The target is a non-specific lipid-transfer protein from Rosaceae.

Target sequence: MGPANGITCQEALMTLMPCEPYLVGSGPGSPAVPCCAGVQTLVSEATSPEIRRNLCECLKTAAAGMKIDPGRLTAIPEYCKVSVPVPLDPNVDCSNLCSQLRSS

Starting antibody Fv, with heavy (HC) and light (LC) chains each numbered sequentially: VH: QVQLQQSGAELMNPGASVKISCKSTGYTSNKGFVEWVKQRPGHGLEWMGEIFLGIGLTNHNEKFKGKAIFTADASSNTAYMELSSLTSEDSAVYYCARPKSIYTLELAYWGQGTLVTVSA VL: DVLMTQTPLSLPVSLGDQASISCRSSQTVYKFLGFYLLEWYLQKPGQSPKLLIYKASNRHSGVPDRVSGSGSGTDFTLKISRVEAEDLGVYYCFQRRGKRRTFGGGTKLEIK

Co-folded model of the target and the binder:
């Protein structure tokens, strides 16, 4: 059971911590099982456009402090077998996500 | 080592506003959360809210919406809390606190506290 | 809101005693990634609070083994197996549920 206002930025970052070595190129050539499990959890918790927008802002801000490999980032949906409801782009405009997402 | 240095004590008149600062040194990132805690004598600790440095994303305890405003200057790793329309109930020590990283929740680092006294 | 009730409010002890502090939540404490988001803090006289326990039972770095946390659901306990002078002060439990984060009222551990 999540919090009343959905998953918070702090909780989302904690969940995705195992993805960092893959995303910054210091780890294996594919996302580890805990990374993919975290992505699946986050997608399942992102149940409303408001939650998705807040998570988008959160993750974009956190990513700005990292040297993320864009190719690794965009490969996550295929490797992890998950449908990610937002564009995986560090420059995404989070304000438009609610109009783009119908499949979550 | 990590230090959260808060601004000094304030003696304030009712109805005024005060702005408290919390500067992090030795912290590993210029991003991350600063959380604010109020301690009024006889009332224990109260969580007031938080700010994520960088984009200024904030969350409030509902009790403190309209009383506290959180801002930050990420380039100097400094968070601020402004208290408005001060009353004697705002007389307290105010702490800032931070987790070890953006990946943890528990408050590992605490500022020394800032005493705000509002004259009756 | 989630109300956190600590008992006792004051716990007088002799050095070397075992101490047990209760924290009861009005709602099941949020369980996230398999862990209860329940923390314990100690505030010694004249000092800032300091972290002792997180995720209900994990000791923070530097916290001695005589301090332990346990519990589930709505009922959590902090135990000190042999009280030393450095353990005296006010203990607070703290729950995290998104934006609804609540300290308990505090338990003062003091000498008889």
């Amino acid at each position: 059971m999540g919090p009343a206002n959905g998953i918070t930025c702090q909780e989302a970052l904690m969940t995705l911590m195992p993805c960092e070595p893959y995303l910054v190129g210091s780890g294996p050539g594919s996302p580890a099982v805990p990374c993919c499990a975290g992505v699946q959890t986050l997608v399942s918790e992102a149940t409303s456009p408001e939650i998705r927008r807040n998570l988008c802002e959160c993750l974009k801000t956190a990513a700005a402090g990292m040297k993320i490999d864009p190719g690794r980032l965009t490969a996550i949906p295929e490797y992890c077998k998950v449908s990610v409801p937002v564009p995986l782009d560090p420059n995404v405009d989070c304000s438009n996500l609610c109009s783009q997402l119908r499949s979550s | 080592q990590v230090q959260l240095q808060q601004s000094g004590a304030e003696l304030m008149n009712p109805g005024a506003s005060v702005k408290i600062s919390c500067k992090s040194t030795g912290y590993t990132s210029n991003k991350g959360f600063v959380e604010w805690v109020k301690q009024r004598p006889g009332h224990g600790l109260e969580w007031m809210g938080e700010i994520f440095l960088g984009i200024g994303l904030t969350n409030h305890n509902e009790k403190f919406k309209g009383k506290a405003i959180f801002t930050a200057d990420a380039s100097s790793n400094t968070a601020y809390m402004e208290l408005s329309s001060l009353t004697s109930e705002d007389s307290a020590v105010y702490y800032c606190a931070r987790p070890k990283s953006i990946y943890t929740l528990e408050l590992a680092y605490w500022g020394q506290g800032t005493l705000v006294t509002v004259s009756a | 809101d989630v109300l956190m009730t600590q008992t006792p409010l004051s716990l007088p002890v002799s050095l070397g005693d075992q101490a047990s502090i209760s924290c009861r939540s009005s709602q099941t404490v949020y369980k996230f990634l398999g862990f209860y988001l329940l923390e314990w803090y100690l505030q010694k006289p004249g000092q800032s609070p300091k972290l002792l326990i997180y995720k209900a039972s994990n000791r923070h770095s530097g916290v001695p083994d005589r301090v332990s946390g346990s519990g589930s659901g709505t009922d959590f306990t902090l135990k000190i197996s042999r009280v030393e002078a450095e353990d005296l002060g006010v203990y607070y439990c703290f729950q995290r549920r998104g934006k609804r984060r609540t300290f308990g009222g505090g338990t003062k551990l003091e000498i008889k």

All structures and binding changes described here were predicted by a computational model, and none was measured.

## Round 1: LC F32L

LC F32, in CDR-L1, lay against target I7, E11 and M14. With leucine in its place, predicted binding was stronger, and the mutant became the running best.

Leucine kept E11 and M14 but exchanged I7 for T15. The LC G98 backbone gained a hydrogen bond to target E11 and LC R100 reached target A4, while HC E50 lost its bond to target Q10 and LC L33 left target M14. The smaller side chain may have let the light-chain loops settle more closely against this helix.

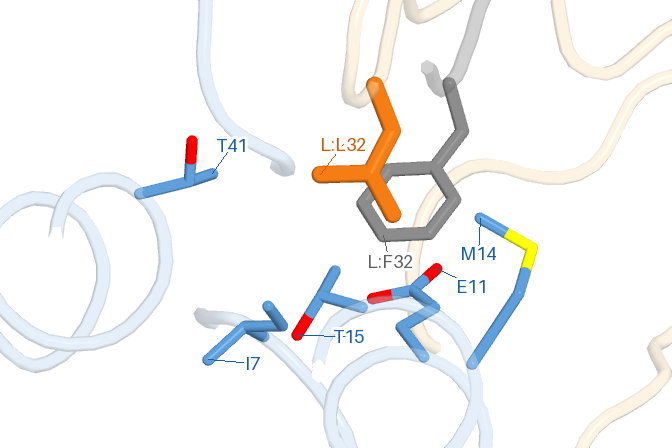
LC F32L, with the old side chain in gray, the new one in orange, and target residues including I7, E11, M14 and T15 in blue. These views use one predicted model apiece and draw its polar contacts as dashes; the text counts only contacts that most of the models share.

## Round 2: HC I102W

HC I102, in CDR-H3, touched target L13. Tryptophan left predicted binding about the same and was not kept.

The larger ring also reached target M17 and A62, and new hydrogen bonds joined HC K31 and Y103 to the target backbone. However, HC F33 lost target L13 and HC Y103 lost target E20, so gains and losses may have cancelled.

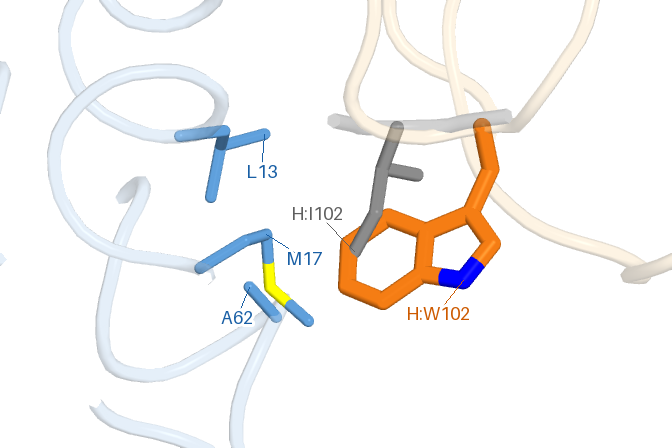
HC I102W beside target L13, M17 and A62.

## Round 3: LC R100T

LC R100, in CDR-L3, rested against target A4. The model found no real change in binding with threonine, and the running best stood.

Threonine made no lasting contact with the target, although LC Y30 picked up target E11. The contact with A4 apparently contributed little.

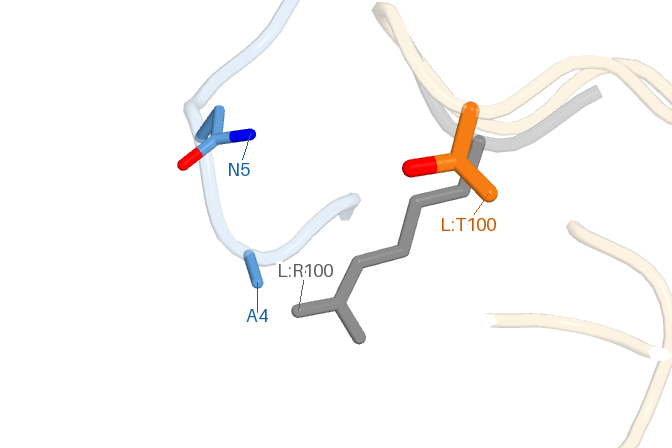
LC R100T near target A4 and N5.

## Round 4: HC Y103F

HC Y103, in CDR-H3, lay against target L13, M17 and E20 and hydrogen-bonded to E20. Removing its hydroxyl was predicted to strengthen binding, so HC Y103F joined LC F32L in the running best.

Phenylalanine touched the same residues without the hydrogen bond, and HC K31 also lost a bond to the backbone of target A64. The ring's fit against leucine and methionine was probably what mattered. A hydroxyl must shed water to enter an interface, and its bond to E20 may not have repaid that cost.

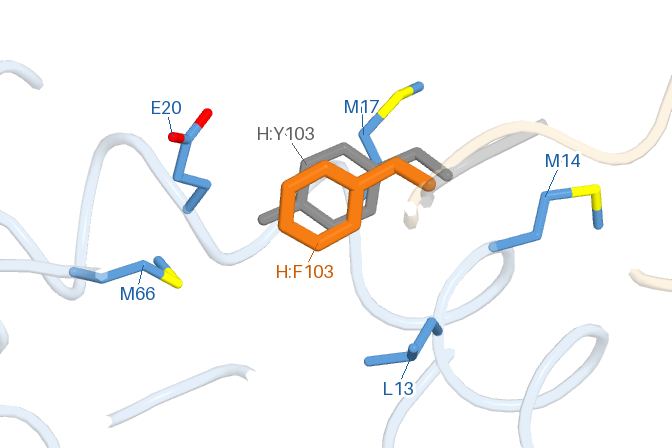
HC Y103F with target L13, M17 and E20.

## Round 5: LC K99T

LC K99, in CDR-L3, only grazed target A4 and T8. The threonine mutant was predicted to bind more weakly and was set aside.

Threonine retained a faint contact with T8. So small a difference does not explain the result, though lysine's charge or flexibility may have suited the loop.

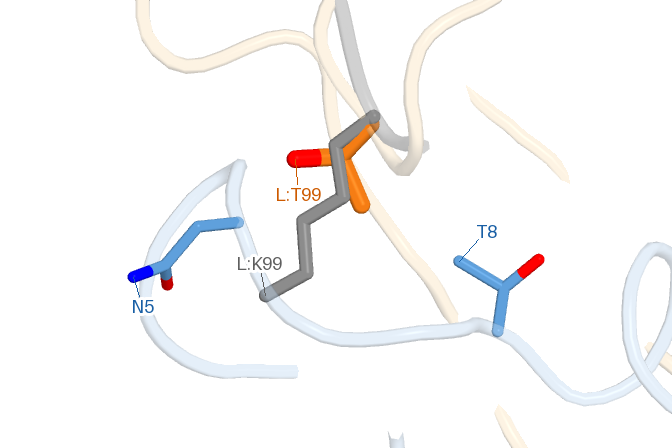
LC K99T near target N5 and T8.

## Round 6: LC R97L

LC R97, also in CDR-L3, leaned on target P3. Predicted binding was essentially unchanged with leucine, which was not carried forward.

Leucine still met P3, while LC R100 lost target A4. Contact with the proline ring did not appear to need a positive charge.

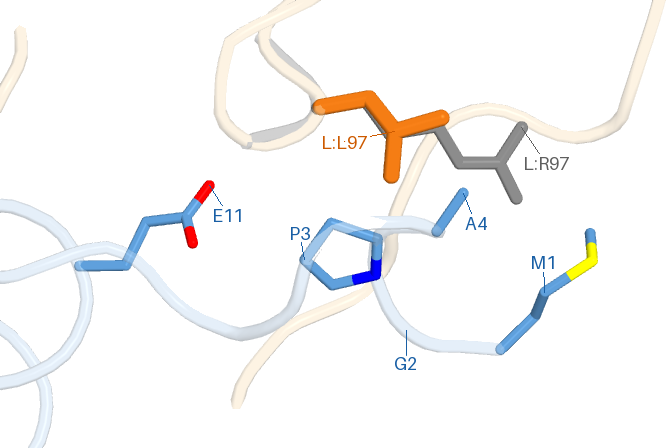
LC R97L beside target residues M1 to A4 and E11.

## Round 7: LC R97Q

The same arginine against target P3 was next replaced with glutamine. The mutant was about as likely to bind, by the model, and the running best stayed as it was.

Glutamine also held the contact with P3. Charged, nonpolar and neutral polar side chains had now served equally, suggesting a position with little chemical preference.

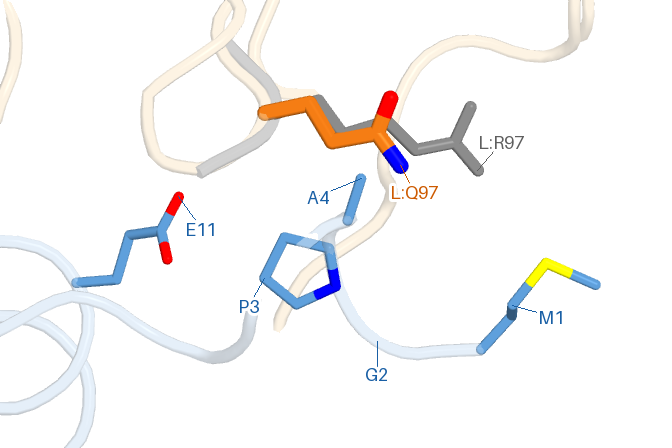
LC R97Q beside target residues M1 to A4 and E11.

## Round 8: LC L32Y

LC L32 touched target E11, M14 and T15. Tyrosine was predicted to weaken binding, so leucine remained.

Tyrosine contacted I7, E11 and M14, as the original phenylalanine had, and added a hydrogen bond to T15. The bond from the LC G98 backbone to target E11 disappeared. Both aromatic residues lacked that bond and fared worse than leucine, which suggested that a ring here kept CDR-L3 from seating as well.

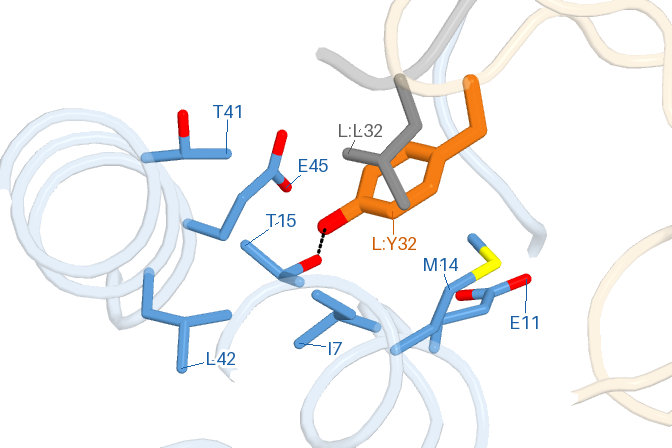
LC L32Y with target I7, E11, M14 and T15.

## Round 9: LC Q27Y

LC Q27, in CDR-L1, had no persistent contact with the target. Changing it to tyrosine made no appreciable difference to predicted binding, and the mutation was dropped.

Tyrosine did not engage the target either, so its extra surface probably went unused. LC R100 again lost target A4 without evident cost.

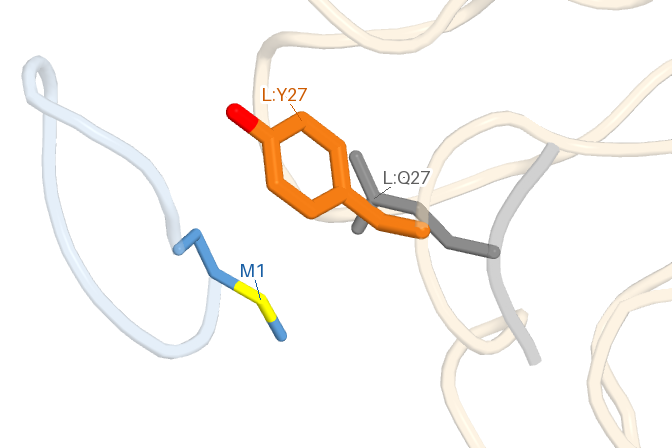
LC Q27Y and target M1.

## Round 10: LC R97P

LC R97, still in contact with target P3, was changed to proline. This design was less likely to bind, by the model, and arginine stayed.

Proline only brushed target P3 and E11, and LC L32 lost target T15. Since leucine and glutamine had been tolerated, the likely cause was the backbone: proline restricts its angles and lacks an amide hydrogen. That could matter beside LC G98, whose backbone bonded to E11.

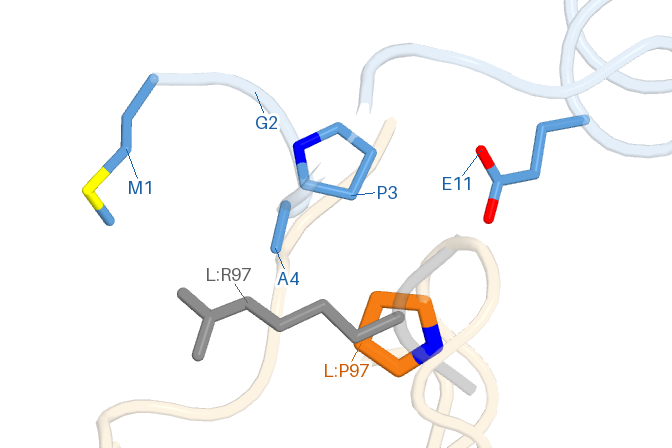
LC R97P beside target residues M1 to A4 and E11.

## Round 11: LC R96K

LC R96, in CDR-L3, hydrogen-bonded to target Q10. Predicted binding was weaker with lysine, and the running best was retained.

Lysine made no stable target contact, and a new contact between LC L37 and target M14 did not compensate. Because the charge was preserved, the bond to Q10 probably depended on arginine's longer reach and flat guanidinium group.

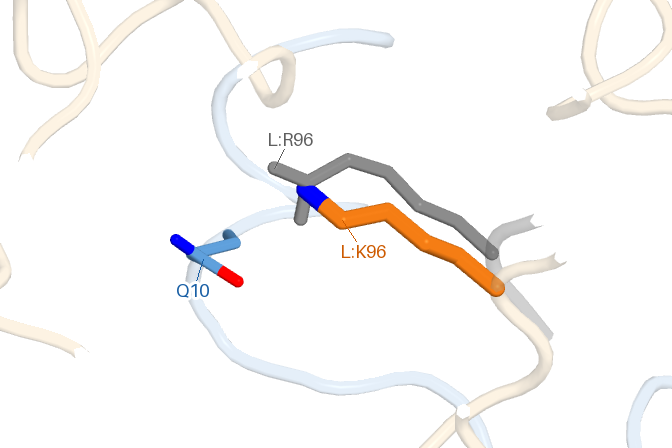
LC R96K and target Q10.

## Round 12: LC R100I

LC R100, lying against target A4, was replaced with isoleucine. Predicted binding held level, and the mutation was not adopted.

Isoleucine kept the contact with A4. Keeping it did no better than losing it had with threonine, further evidence that this contact was peripheral.

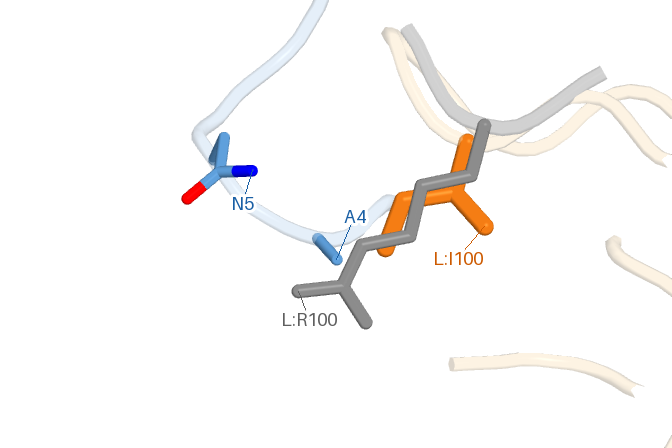
LC R100I near target A4 and N5.

## Round 13: HC I102N

In the running best, HC I102 made only light contact with target L13 and A62. Asparagine was predicted to weaken binding and was discarded.

It barely reached L13, and LC L32 lost target T15. A small polar amide probably suited this nonpolar patch poorly, whereas isoleucine and the much larger tryptophan could both offer it a hydrophobic surface.

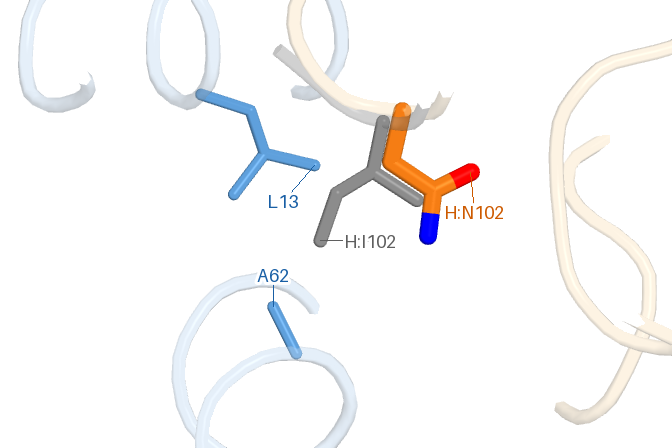
HC I102N beside target L13 and A62.

## Round 14: LC R100L

The arginine at LC 100, next to target A4, was changed to leucine. The model predicted much the same binding, leaving the running best in place.

Leucine touched A4, and LC K99 gained target N5. With arginine, threonine, isoleucine and leucine all comparable, neither charge nor hydrophobicity seemed important here.

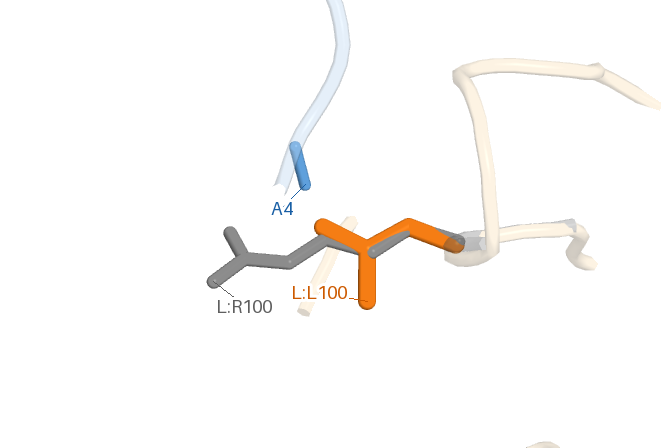
LC R100L and target A4.

## Round 15: LC Y30R

LC Y30, in CDR-L1, lay against target M1, G2, P3 and E11. The arginine mutant was predicted to bind more tightly and became the running best, carrying LC F32L and HC Y103F with it.

Arginine gave up the N-terminal residues, stayed against E11, and formed salt bridges with target E11 and E45. Elsewhere, HC L57 replaced HC F52 against target C9, LC L33 gained target P18, and LC L32 lost target T15. Pairing a positive charge with helix-borne glutamates was probably worth more than covering a chain end that may well be mobile.

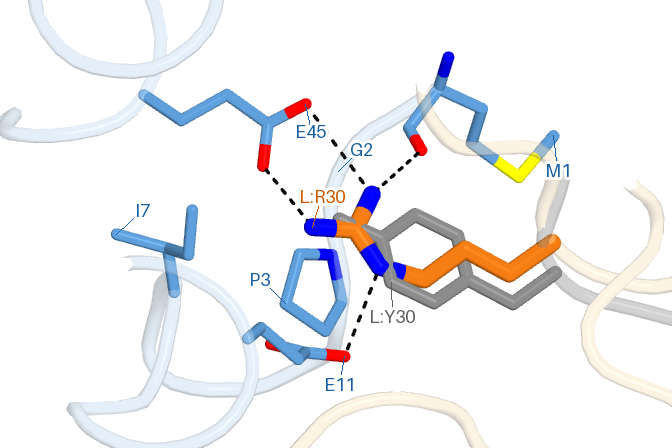
LC Y30R with target M1, G2, P3, E11 and E45.

## Round 16: LC R30S

LC R30, salt-bridged to target E11 and E45, was shortened to serine. Predicted binding was far weaker, so arginine was kept.

Serine merely grazed target M1. Contacts from HC I55 to target C58, HC L57 to target C9 and LC L33 to target P18 also vanished, although HC F52 regained target C9 and HC F103 touched target E20. Serine offered neither arginine's charge nor tyrosine's broad surface, which probably accounted for the large drop.

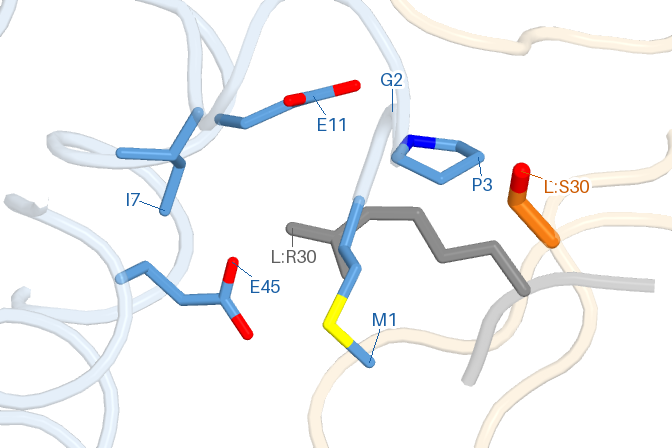
LC R30S with target M1, E11 and E45.

## Round 17: HC L57M

HC L57, in CDR-H2, contacted target C9 and N54. Methionine had no clear effect on predicted binding and was not retained.

It kept only N54. HC F52 took over target C9, while HC I55 lost target C58. The hydrophobic residues of this loop seemed able to share the surface in more than one way.

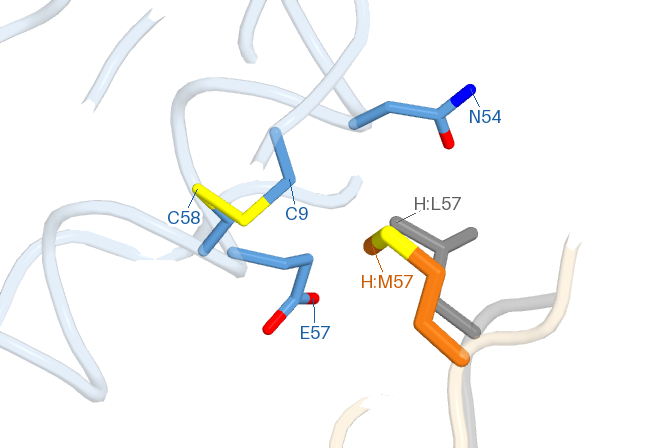
HC L57M among target C9, N54, E57 and C58.

## Round 18: LC K99F

LC K99 now only skimmed target T8. With phenylalanine the design was less likely to bind, by the model, and lysine stayed.

The ring lay against target G2 and T8, and HC F52 replaced HC L57 at target C9, but LC R96 lost its hydrogen bond to target Q10. That loss may have contributed. Threonine had also been unfavorable without it, so lysine's charge or its influence on the loop remained a possible shared explanation.

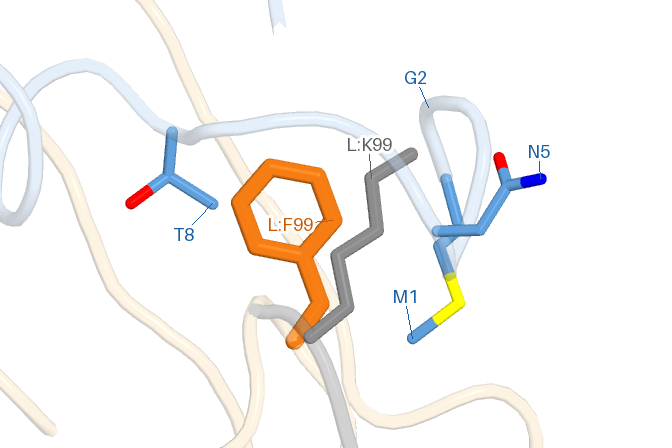
LC K99F near target G2, N5 and T8.

## The final design

The best design overall came from round 15 and combined LC F32L + HC Y103F + LC Y30R. Its predicted binding was far stronger than that of the starting antibody, with moderate confidence in the modelled interface.

Final sequence: VH: QVQLQQSGAELMNPGASVKISCKSTGYTSNKGFVEWVKQRPGHGLEWMGEIFLGIGLTNHNEKFKGKAIFTADASSNTAYMELSSLTSEDSAVYYCARPKSIFTLELAYWGQGTLVTVSA VL: DVLMTQTPLSLPVSLGDQASISCRSSQTVRKLLGFYLLEWYLQKPGQSPKLLIYKASNRHSGVPDRVSGSGSGTDFTLKISRVEAEDLGVYYCFQRRGKRRTFGGGTKLEIK

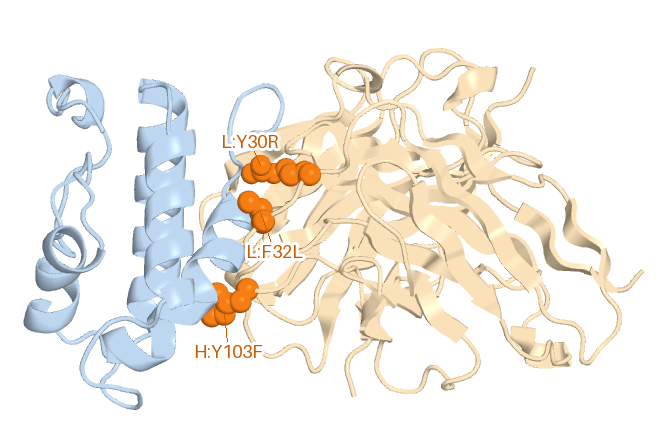
The final complex, with the target in pale blue, the binder in pale orange and the mutated side chains as orange spheres.

## What this target wants from a binder

The predictions favored a long, positive side chain at LC 30, where arginine bridged target E11 and E45. They preferred leucine to an aromatic ring at LC 32, along with a bond from the LC G98 backbone to E11. Target Q10 was held by hydrogen bonds from LC R96, LC R101 and HC E35. Only LC R96 was tested, and lysine could not replace it.

On the heavy chain, the model favored nonpolar side chains facing target L13, M17 and A62: phenylalanine at HC 103 and a hydrophobic residue at HC 102. HC F33, F52, I55 and L105, all untested, covered the adjoining surface around target C9, M14 and T61 with HC L57.

The predictions argued against serine at LC 30, asparagine at HC 102, proline at LC 97, and threonine or phenylalanine in place of LC K99. The other changes at LC 27, 97 and 100, near the target's N-terminus, brought no predicted gain. Matching charge and shape along the target's helices appeared to count for more than simply adding contacts.